A Minibinder for an Arthrobacter Hpt Domain

The starting design was a 69-residue minibinder that laid its beta strands and loops across the helices of its target, an Hpt domain-containing protein from Arthrobacter sp. Soil736. All the structures and binding changes here are a computer model's predictions, not experimental observations.

The target sequence: MAISDPSPREGSAGCVPSQTLSRADPATVLRNDGDRQALIDPAVLEELAEQLQSPDVAHRFARDYAALWEQRQHRLTTALEGQDRAAALDAVISLKISSAMVGGKRLAGIAGKLQSLIQAGDLHSGQALLPVVADSGRATVNELNLRYILKNRQ

The starting binder: ERRRVKVFVLDDNDEVVREGVVEGDVDGDDITLDLDVPPNSRVFVIVFDEDGNLWREAFSSFDFRLTLR

The predicted pose of the binder on its target:
Amino acid sequence: MAISDPSPREGSAGCVPSQTLSRADPATVLRNDGDRQALIDPAVLEELAEQLQSPDVAHRFARDYAALWEQRQHRLTTALEGQDRAAALDAVISLKISSAMVGGKRLAGIAGKLQSLIQAGDLHSGQALLPVVADSGRATVNELNLRYILKNRQ
Amino acid sequence: ERRRVKVFVLDDNDEVVREGVVEGDVDGDDITLDLDVPPNSRVFVIVFDEDGNLWREAFSSFDFRLTLR
Repeated sequence: MAISDPSPREGSAGCVPSQTLSRADPATVLRNDGDRQALIDPAVLEELAEQLQSPDVAHRFARDYAALWEQRQHRLTTALEGQDRAAALDAVISLKISSAMVGGKRLAGIAGKLQSLIQAGDLHSGQALLPVVADSGRATVNELNLRYILKNRQ
Repeated sequence: ERRRVKVFVLDDNDEVVREGVVEGDVDGDDITLDLDVPPNSRVFVIVFDEDGNLWREAFSSFDFRLTLR
């Protein structure tokens, strides 16, 4: 888990980053992992099903989210590479909200950081976060797939 | 036609300040919601079809019309 080396990436020594991987949760490490929260908070999808009065809709939303992940990532990447701030903002807000709705709170938090950079007009720093978004999104989608498969083994 | 719509109201900084599920009237590409929103708010919506599949995501945009009351 450790923050990975600040140096392995191209380009930089750039800033001793404040990313000491502040995501680390010492309290989480101290707890027994038997009840540890995963990348997906399932209570969020359960609440969505209640709000929409349909357990099937929450299940389908999770499947659709996983199926659309590559398209969402591509939309965001294309907007940032094209220096289209308005499109990038729409893409990152859509990503943030959809990730929160599926219970992917970590990815939603990363999208929120990216949103702040795009709002400030710092699209270059926004592009630098794309690998972090990609890694977190892949992990989030993998967790969705595994939990969905486990739910269907009845 | 009445559908349930998941709604997010954004402030001037595009931060979600309110969210919920409301019923909206859907007529073709037009969706009419009865929301009490602050001035200059953007509204992000997710509309589901009758089978519960994701039908559309949008801000107030040309992809479908959103009428606020």

The binder's F8, V16, F44, I46 and F48 covered a hydrophobic stretch of the target formed by L52, V57, F61, I97 and M101. Around it, the binder's E15, R42 and E57 made salt bridges with the target's K96, D90 and R72, respectively. Each variant was built from the best design so far, its parent, and all mutations were in the binder.

We begin with L10R and E57Y. L10 had grazed the target's I93, while E57 paired with the target's R72 and hydrogen-bonded to its S94. The model expected binding to fall sharply, and it found no reliable pose. Losing a salt bridge and bringing a charge near a hydrophobic residue could each have hurt.

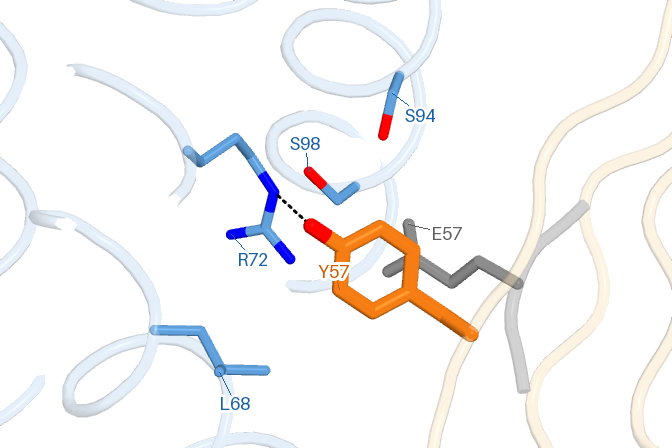
E57Y beside the target's L68, R72, S94 and S98, with the old side chain gray, the new one orange and target residues blue. Here and below, any dashes link polar atoms that lie close in one sampled model; the text follows the consensus of the predictions, so the two can differ.

Next came R4Y and K6F. R4 had hydrogen-bonded to the target's Q53 and L52 backbone, while K6 bonded to its Q51 and lay against its M101. The thing to know about this pair is that it weakened the predicted interaction. The pose shifted, with Y4 on the target's L52 and F6 on its L48 and M101. The rings apparently did not repay the lost hydrogen bonds and disturbed packing nearby.

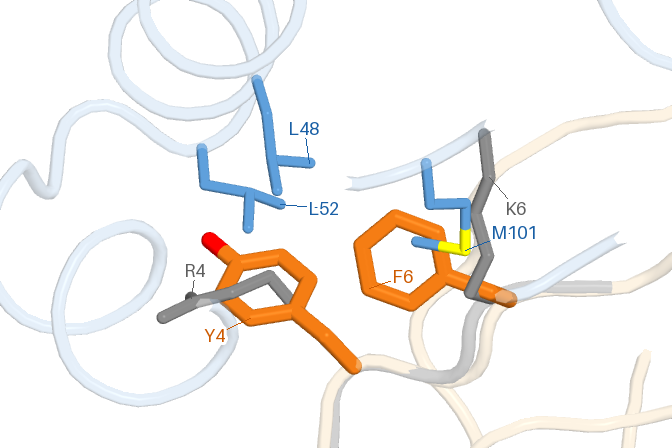
K6F and R4Y near the target's L48, L52 and M101, with the old binder overlaid on the new pose.

N53H changed a loop asparagine that only brushed the target's R60 and D64. Think of it as a predicted upgrade to binding, and it became the parent. In a shifted pose, H53 rested against both residues and hydrogen-bonded to D64. Histidine's flat, polar ring probably suited this charged patch by offering both more surface and a hydrogen bond donor.

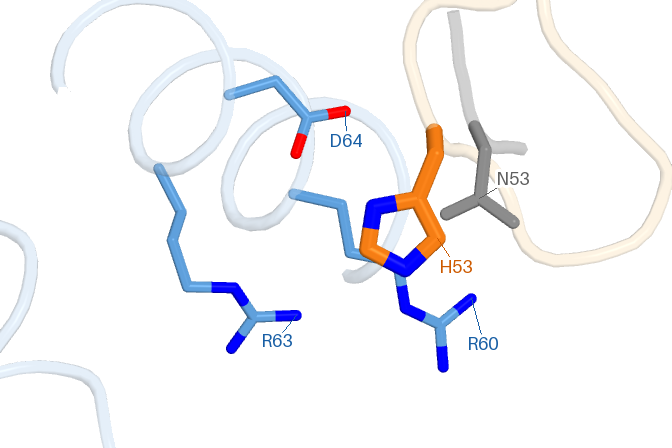
N53H with the target's R60, R63 and D64.

I46V and S60A altered an isoleucine lying on the target's M101 and a serine with no lasting contact. Edited this way, the binder was predicted to bind more strongly, and both mutations were kept. V46 still met M101, the binder's F48 now reached it too, and the binder's K6 gained the target's L48. The smaller valine may have let its neighbors settle closer, though S60A could share the credit.

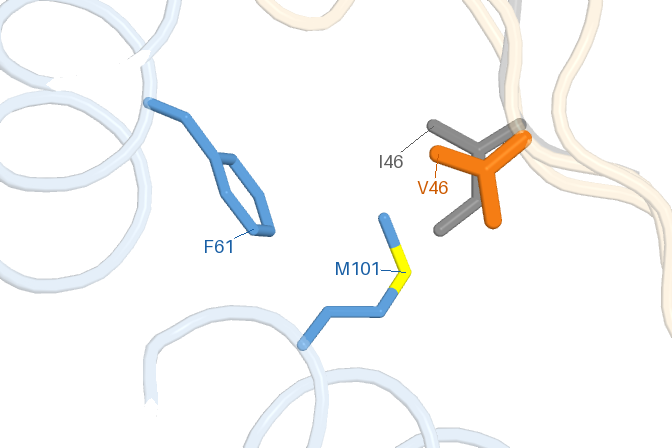
I46V with the target's F61 and M101.

E19N and L35I changed strand residues that made no steady contact with the target. Looking at this pair, the computed verdict was unfavorable. The new residues made none either, but the pose moved and the binder's K6 left the target's L48. An indirect effect through the binder's sheet was possible.

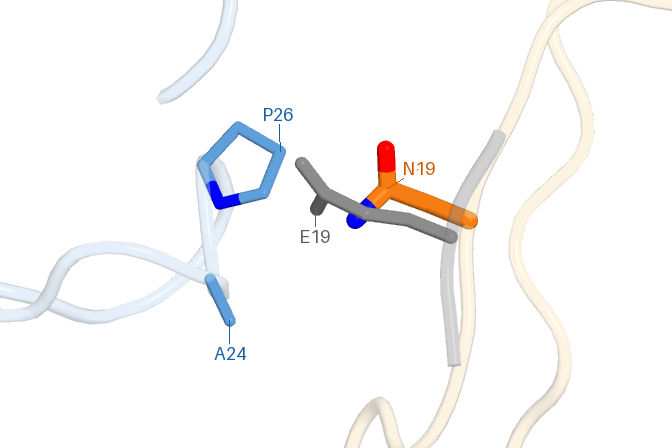
E19N with the target's A24 and P26.

R18E and E19N changed neighbors that both sat outside the interface. Incorporating them reduced predicted affinity. They stayed outside it, yet the binder's K6 lost the target's L48 and the binder's L54 lost the target's F61, for no evident reason.

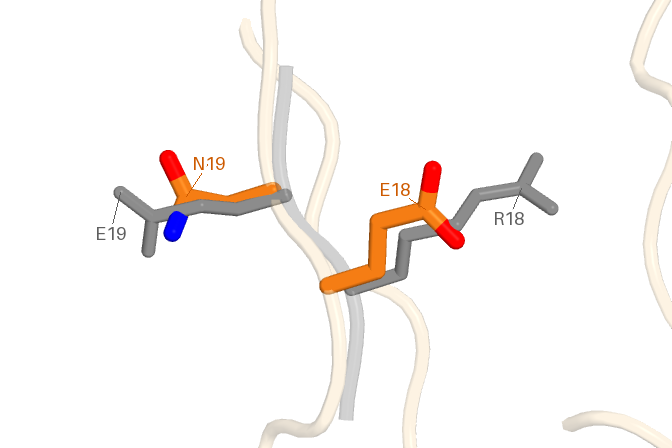
E19N and R18E, with no target residue close enough to draw.

D25E lengthened an acidic side chain that had no regular partner on the target. The model expected binding to hold, and the parent stayed. The glutamate kept the charge and found no partner either.

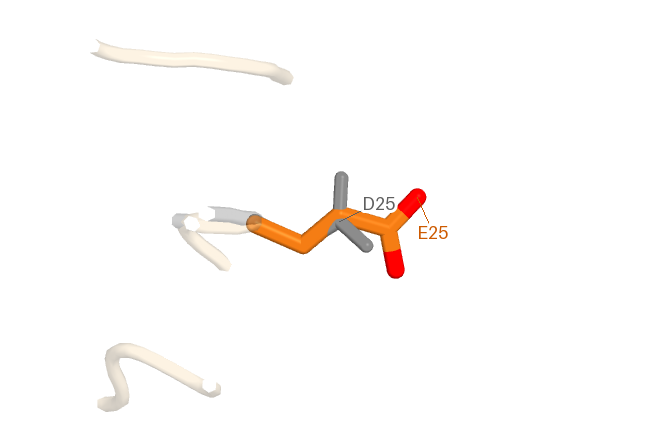
D25E with the old binder overlaid on the new pose and no target residue nearby.

L54I changed a loop leucine that lay against the target's F61 and bonded through its backbone to the target's D64. This mutation weakened the modelled interaction. I54 kept both contacts and added packing on D64, but the pose shifted and the binder's F48 lost the target's M101. Isoleucine branches closer to the backbone than leucine, which may have fitted this loop less well.

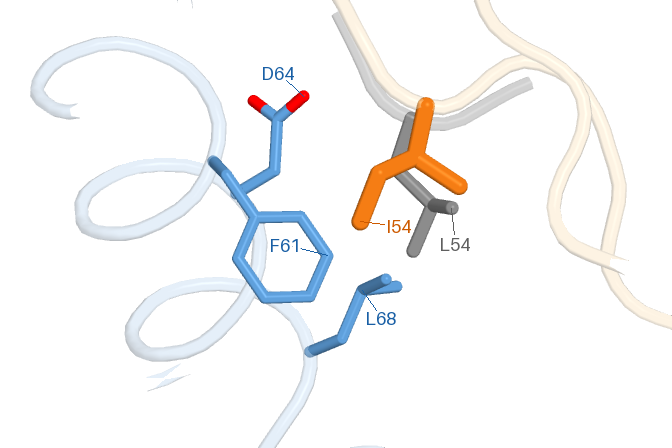
L54I near the target's F61, D64 and L68, with the old binder overlaid on the new pose.

Another variant combined L54I, at that same F61 and D64 site on the target, with E19N and D36T, both outside the interface. Think of the trio as a predicted downgrade. I54 held its local contacts, but the binder's F48 again lost the target's M101, and its K6 lost the target's L48. L54I was the likeliest cause, given its effect alone.

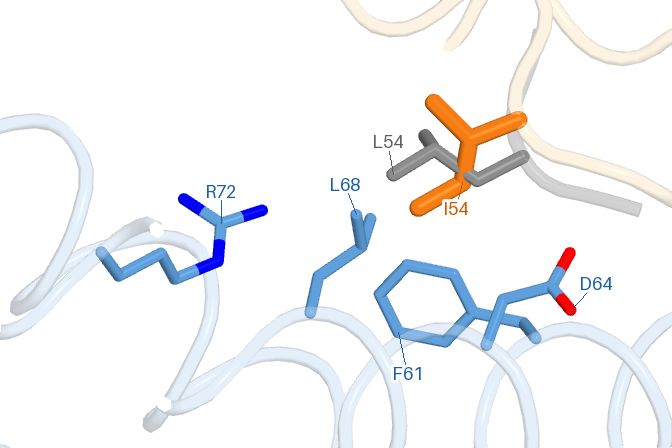
L54I with the target's F61, D64, L68 and R72.

R4I replaced an arginine resting on the target's L52 and Q53, and came with E19N and L35I at noncontacting positions. So edited, the binder was expected to bind about as strongly, and the parent remained. In a shifted pose, I4 only skimmed the target's L52 and N19 its Q51, while the binder's F48 lost the target's M101. The contacts did not explain why this fared better than E19N and L35I alone.

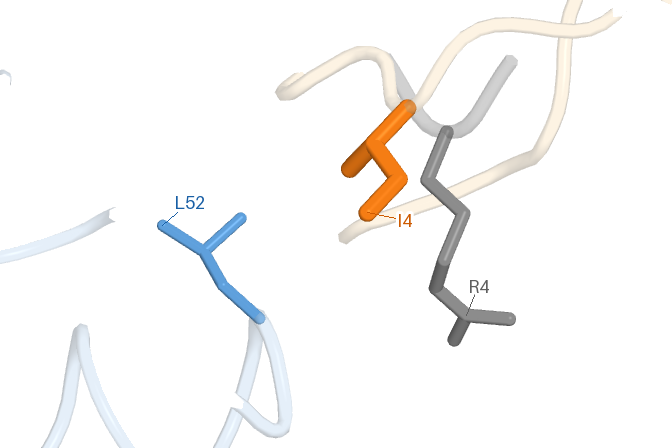
R4I beside the target's L52, with the old binder overlaid on the new pose.

E19N and E23L, both off the interface, were then joined by V46I, which restored isoleucine against the target's M101. Here the computed verdict was strongly unfavorable. I46 still touched M101, but the binder's F48 no longer did, and the binder's L54 lost the target's F61. That fitted the idea that isoleucine crowded this spot, although V46I was not isolated.

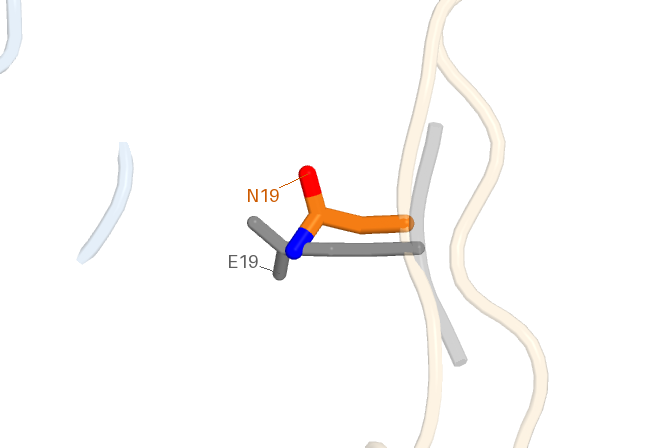
E19N, with no target residue close enough to draw.

R4D, F8V and V21P came together. R4 had rested on the target's L52 and Q53, F8 on its I97 and M101, and V21 on its Q51 and L52. Incorporating them greatly reduced predicted affinity. V8 kept its partners, but P21 lost L52 and D4 hardly reached it. The binder shifted, gaining some hydrophobic contacts while its loop residues N13, D14 and E15 lost their bonds to the target's Q119, Q115 and K96. A smaller hydrophobic side chain and a proline within a strand were both plausible causes.

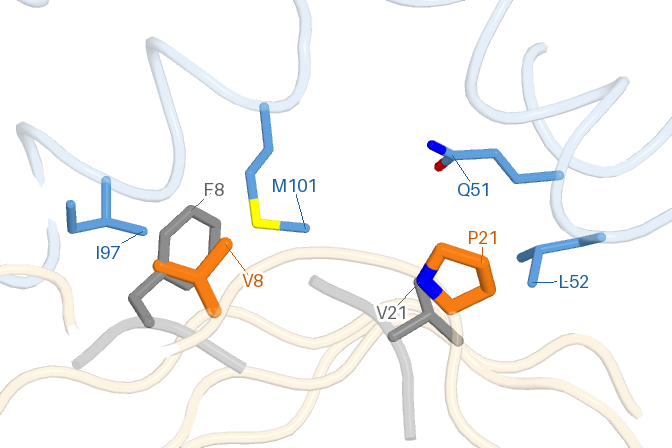
F8V and V21P with the target's Q51, L52, I97 and M101.

R18E, E23L and S61P changed residues with no lasting hold on the target. The model expected binding to rise, and this variant became the parent. None of the new residues engaged the target, but the binder's L10 now packed against the target's I93. Proline may have stiffened its loop, though the contacts could not assign the gain to any one mutation.

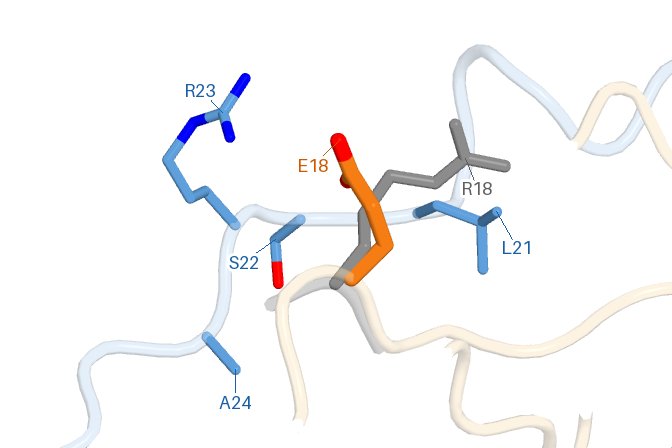
R18E near the target's L21, S22, R23 and A24, with the old binder overlaid on the new pose.

F48I replaced a ring nestled among the target's L48, L52, V57, F61 and M101. The thing to know here is that the predicted interaction weakened drastically. I48 reached only L52 and F61, and the binder's K6 lost the target's L48. Hydrophobicity alone was evidently not enough, and the pocket seemed to need phenylalanine's breadth.

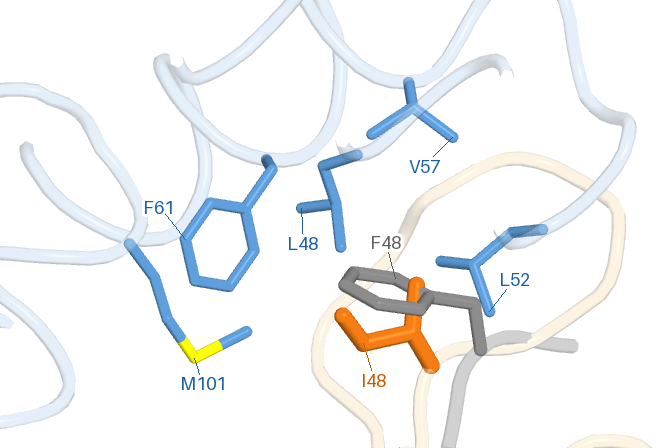
F48I among the target's L48, L52, V57, F61 and M101.

On this parent, the noncontacting positions changed by E19N and L35I were tried with L54I, where leucine touched the target's F61 and D64. Think of this set as a large predicted downgrade. I54 preserved those contacts, but the binder's F48 lost the target's L48 and V57, suggesting a poorer seat in the pocket.

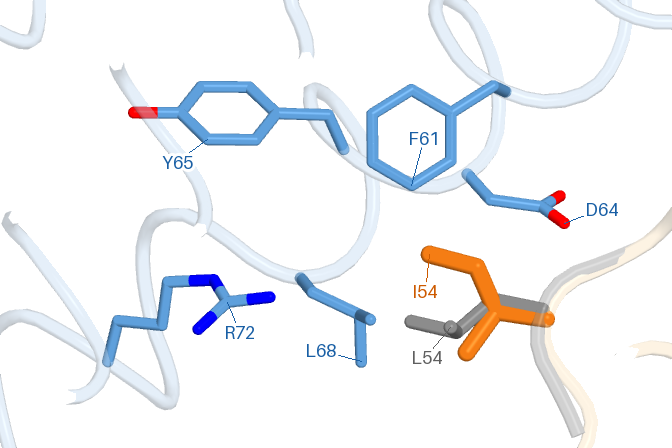
L54I with the target's F61, D64, Y65, L68 and R72.

The next variant carried just E19N, off the interface, and L54I, against the target's F61 and D64. With these, the binder was predicted to bind far less strongly. The pose moved and N19 made a backbone hydrogen bond with the target's S22, but the binder's L10 lost the target's I93 and its F48 lost the target's L48. The new bond apparently could not offset the looser packing.

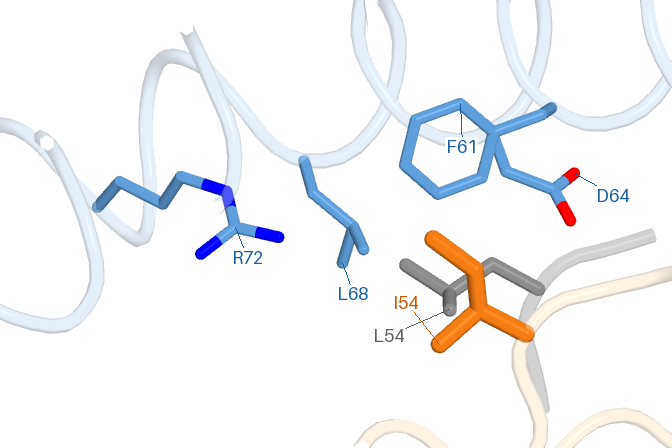
L54I with the target's F61, D64, L68 and R72.

E19N was then tried alone, removing a charge that had no steady partner on the target. The computed verdict was neutral, and the parent stayed. N19 made no lasting contact, though the binder's H53 gained a hydrogen bond to the target's R60. This pointed to L54I as the main liability in the preceding variant.

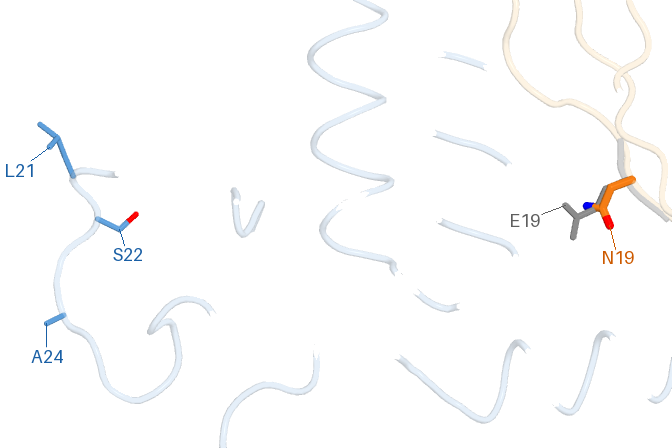
E19N with the target's L21, S22 and A24.

E19N and L35I, still at positions clear of the target, were also paired on this parent. Incorporating them lowered predicted affinity. Neither made contact, and the binder's K6 and F48 both lost the target's L48. Since E19N alone was neutral, L35I looked responsible, perhaps by altering the binder's own packing.

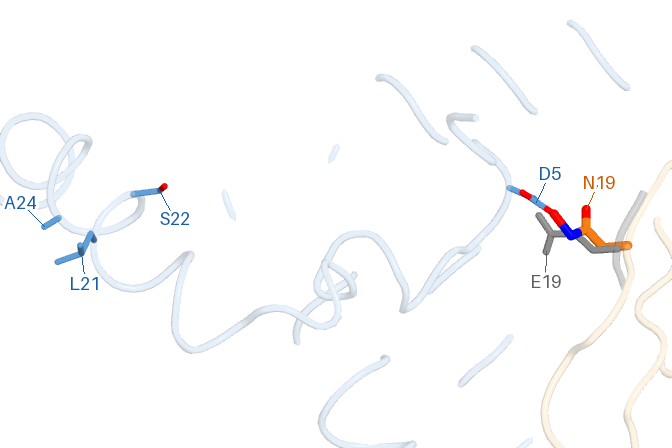
E19N with the target's D5, L21, S22 and A24.

L23N and R69E, both away from the interface, accompanied L54V at the leucine touching the target's F61 and D64. The model expected binding to fall steeply. V54 kept those contacts, but the pose shifted, the binder's K6 and F48 lost the target's L48, and its R4 lost the target's Q53. Valine branches near the backbone as isoleucine does, so it may have shared that problem, though the other mutations could have contributed.

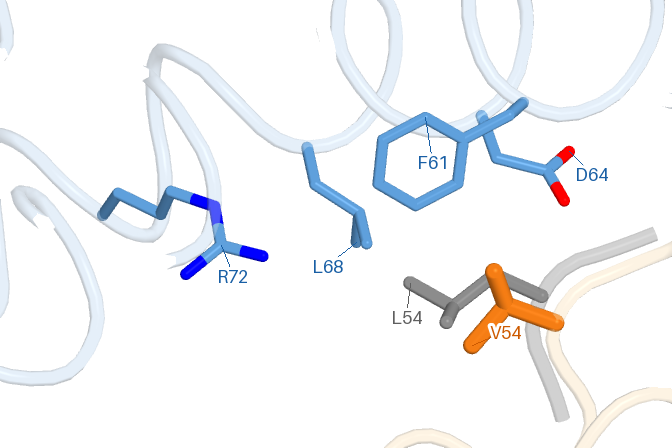
L54V with the target's F61, D64, L68 and R72.

The best design overall carried R18E, E23L, I46V, N53H, S60A and S61P. It had a confidently modelled interface and was predicted to bind far better than the start.

Its sequence: ERRRVKVFVLDDNDEVVEEGVVLGDVDGDDITLDLDVPPNSRVFVVVFDEDGHLWREAFAPFDFRLTLR

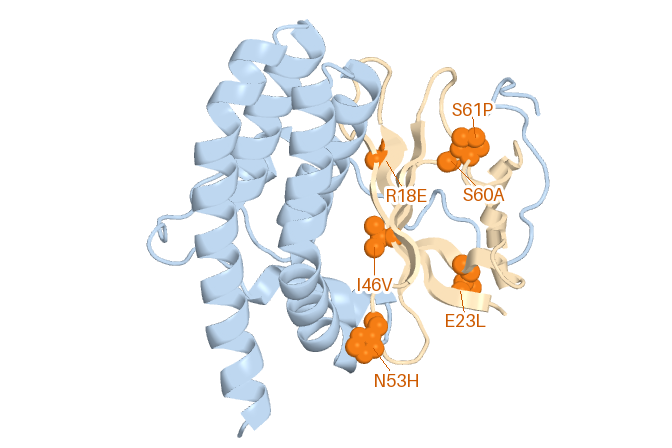
The final complex, with the target pale blue, the binder pale orange and side chains that differ from the start as orange spheres.

So what did this target want? The predictions favored a broad aromatic ring at binder position 48, filling the pocket lined by the target's L48, L52, V57, F61 and M101. They favored leucine at binder position 54 against the target's F61, histidine at 53 against its R60 and D64, and, less certainly, a compact valine at 46 against its M101. The binder's F8, L10, V16, F44 and F59 extended the hydrophobic cover along the target's I93 and I97. At the rim, the best design kept the binder's R42 and E57 opposite the target's D90 and R72, and its K6 bonded to the target's Q51.

The predictions argued against shrinking the binder's F48 or putting isoleucine or valine at its position 54. From combined mutations only, they also cautioned against trading the binder's polar rim contacts for aromatic rings, placing proline in its strand at position 21, and assuming that a conservative change away from the target, such as L35I, came free.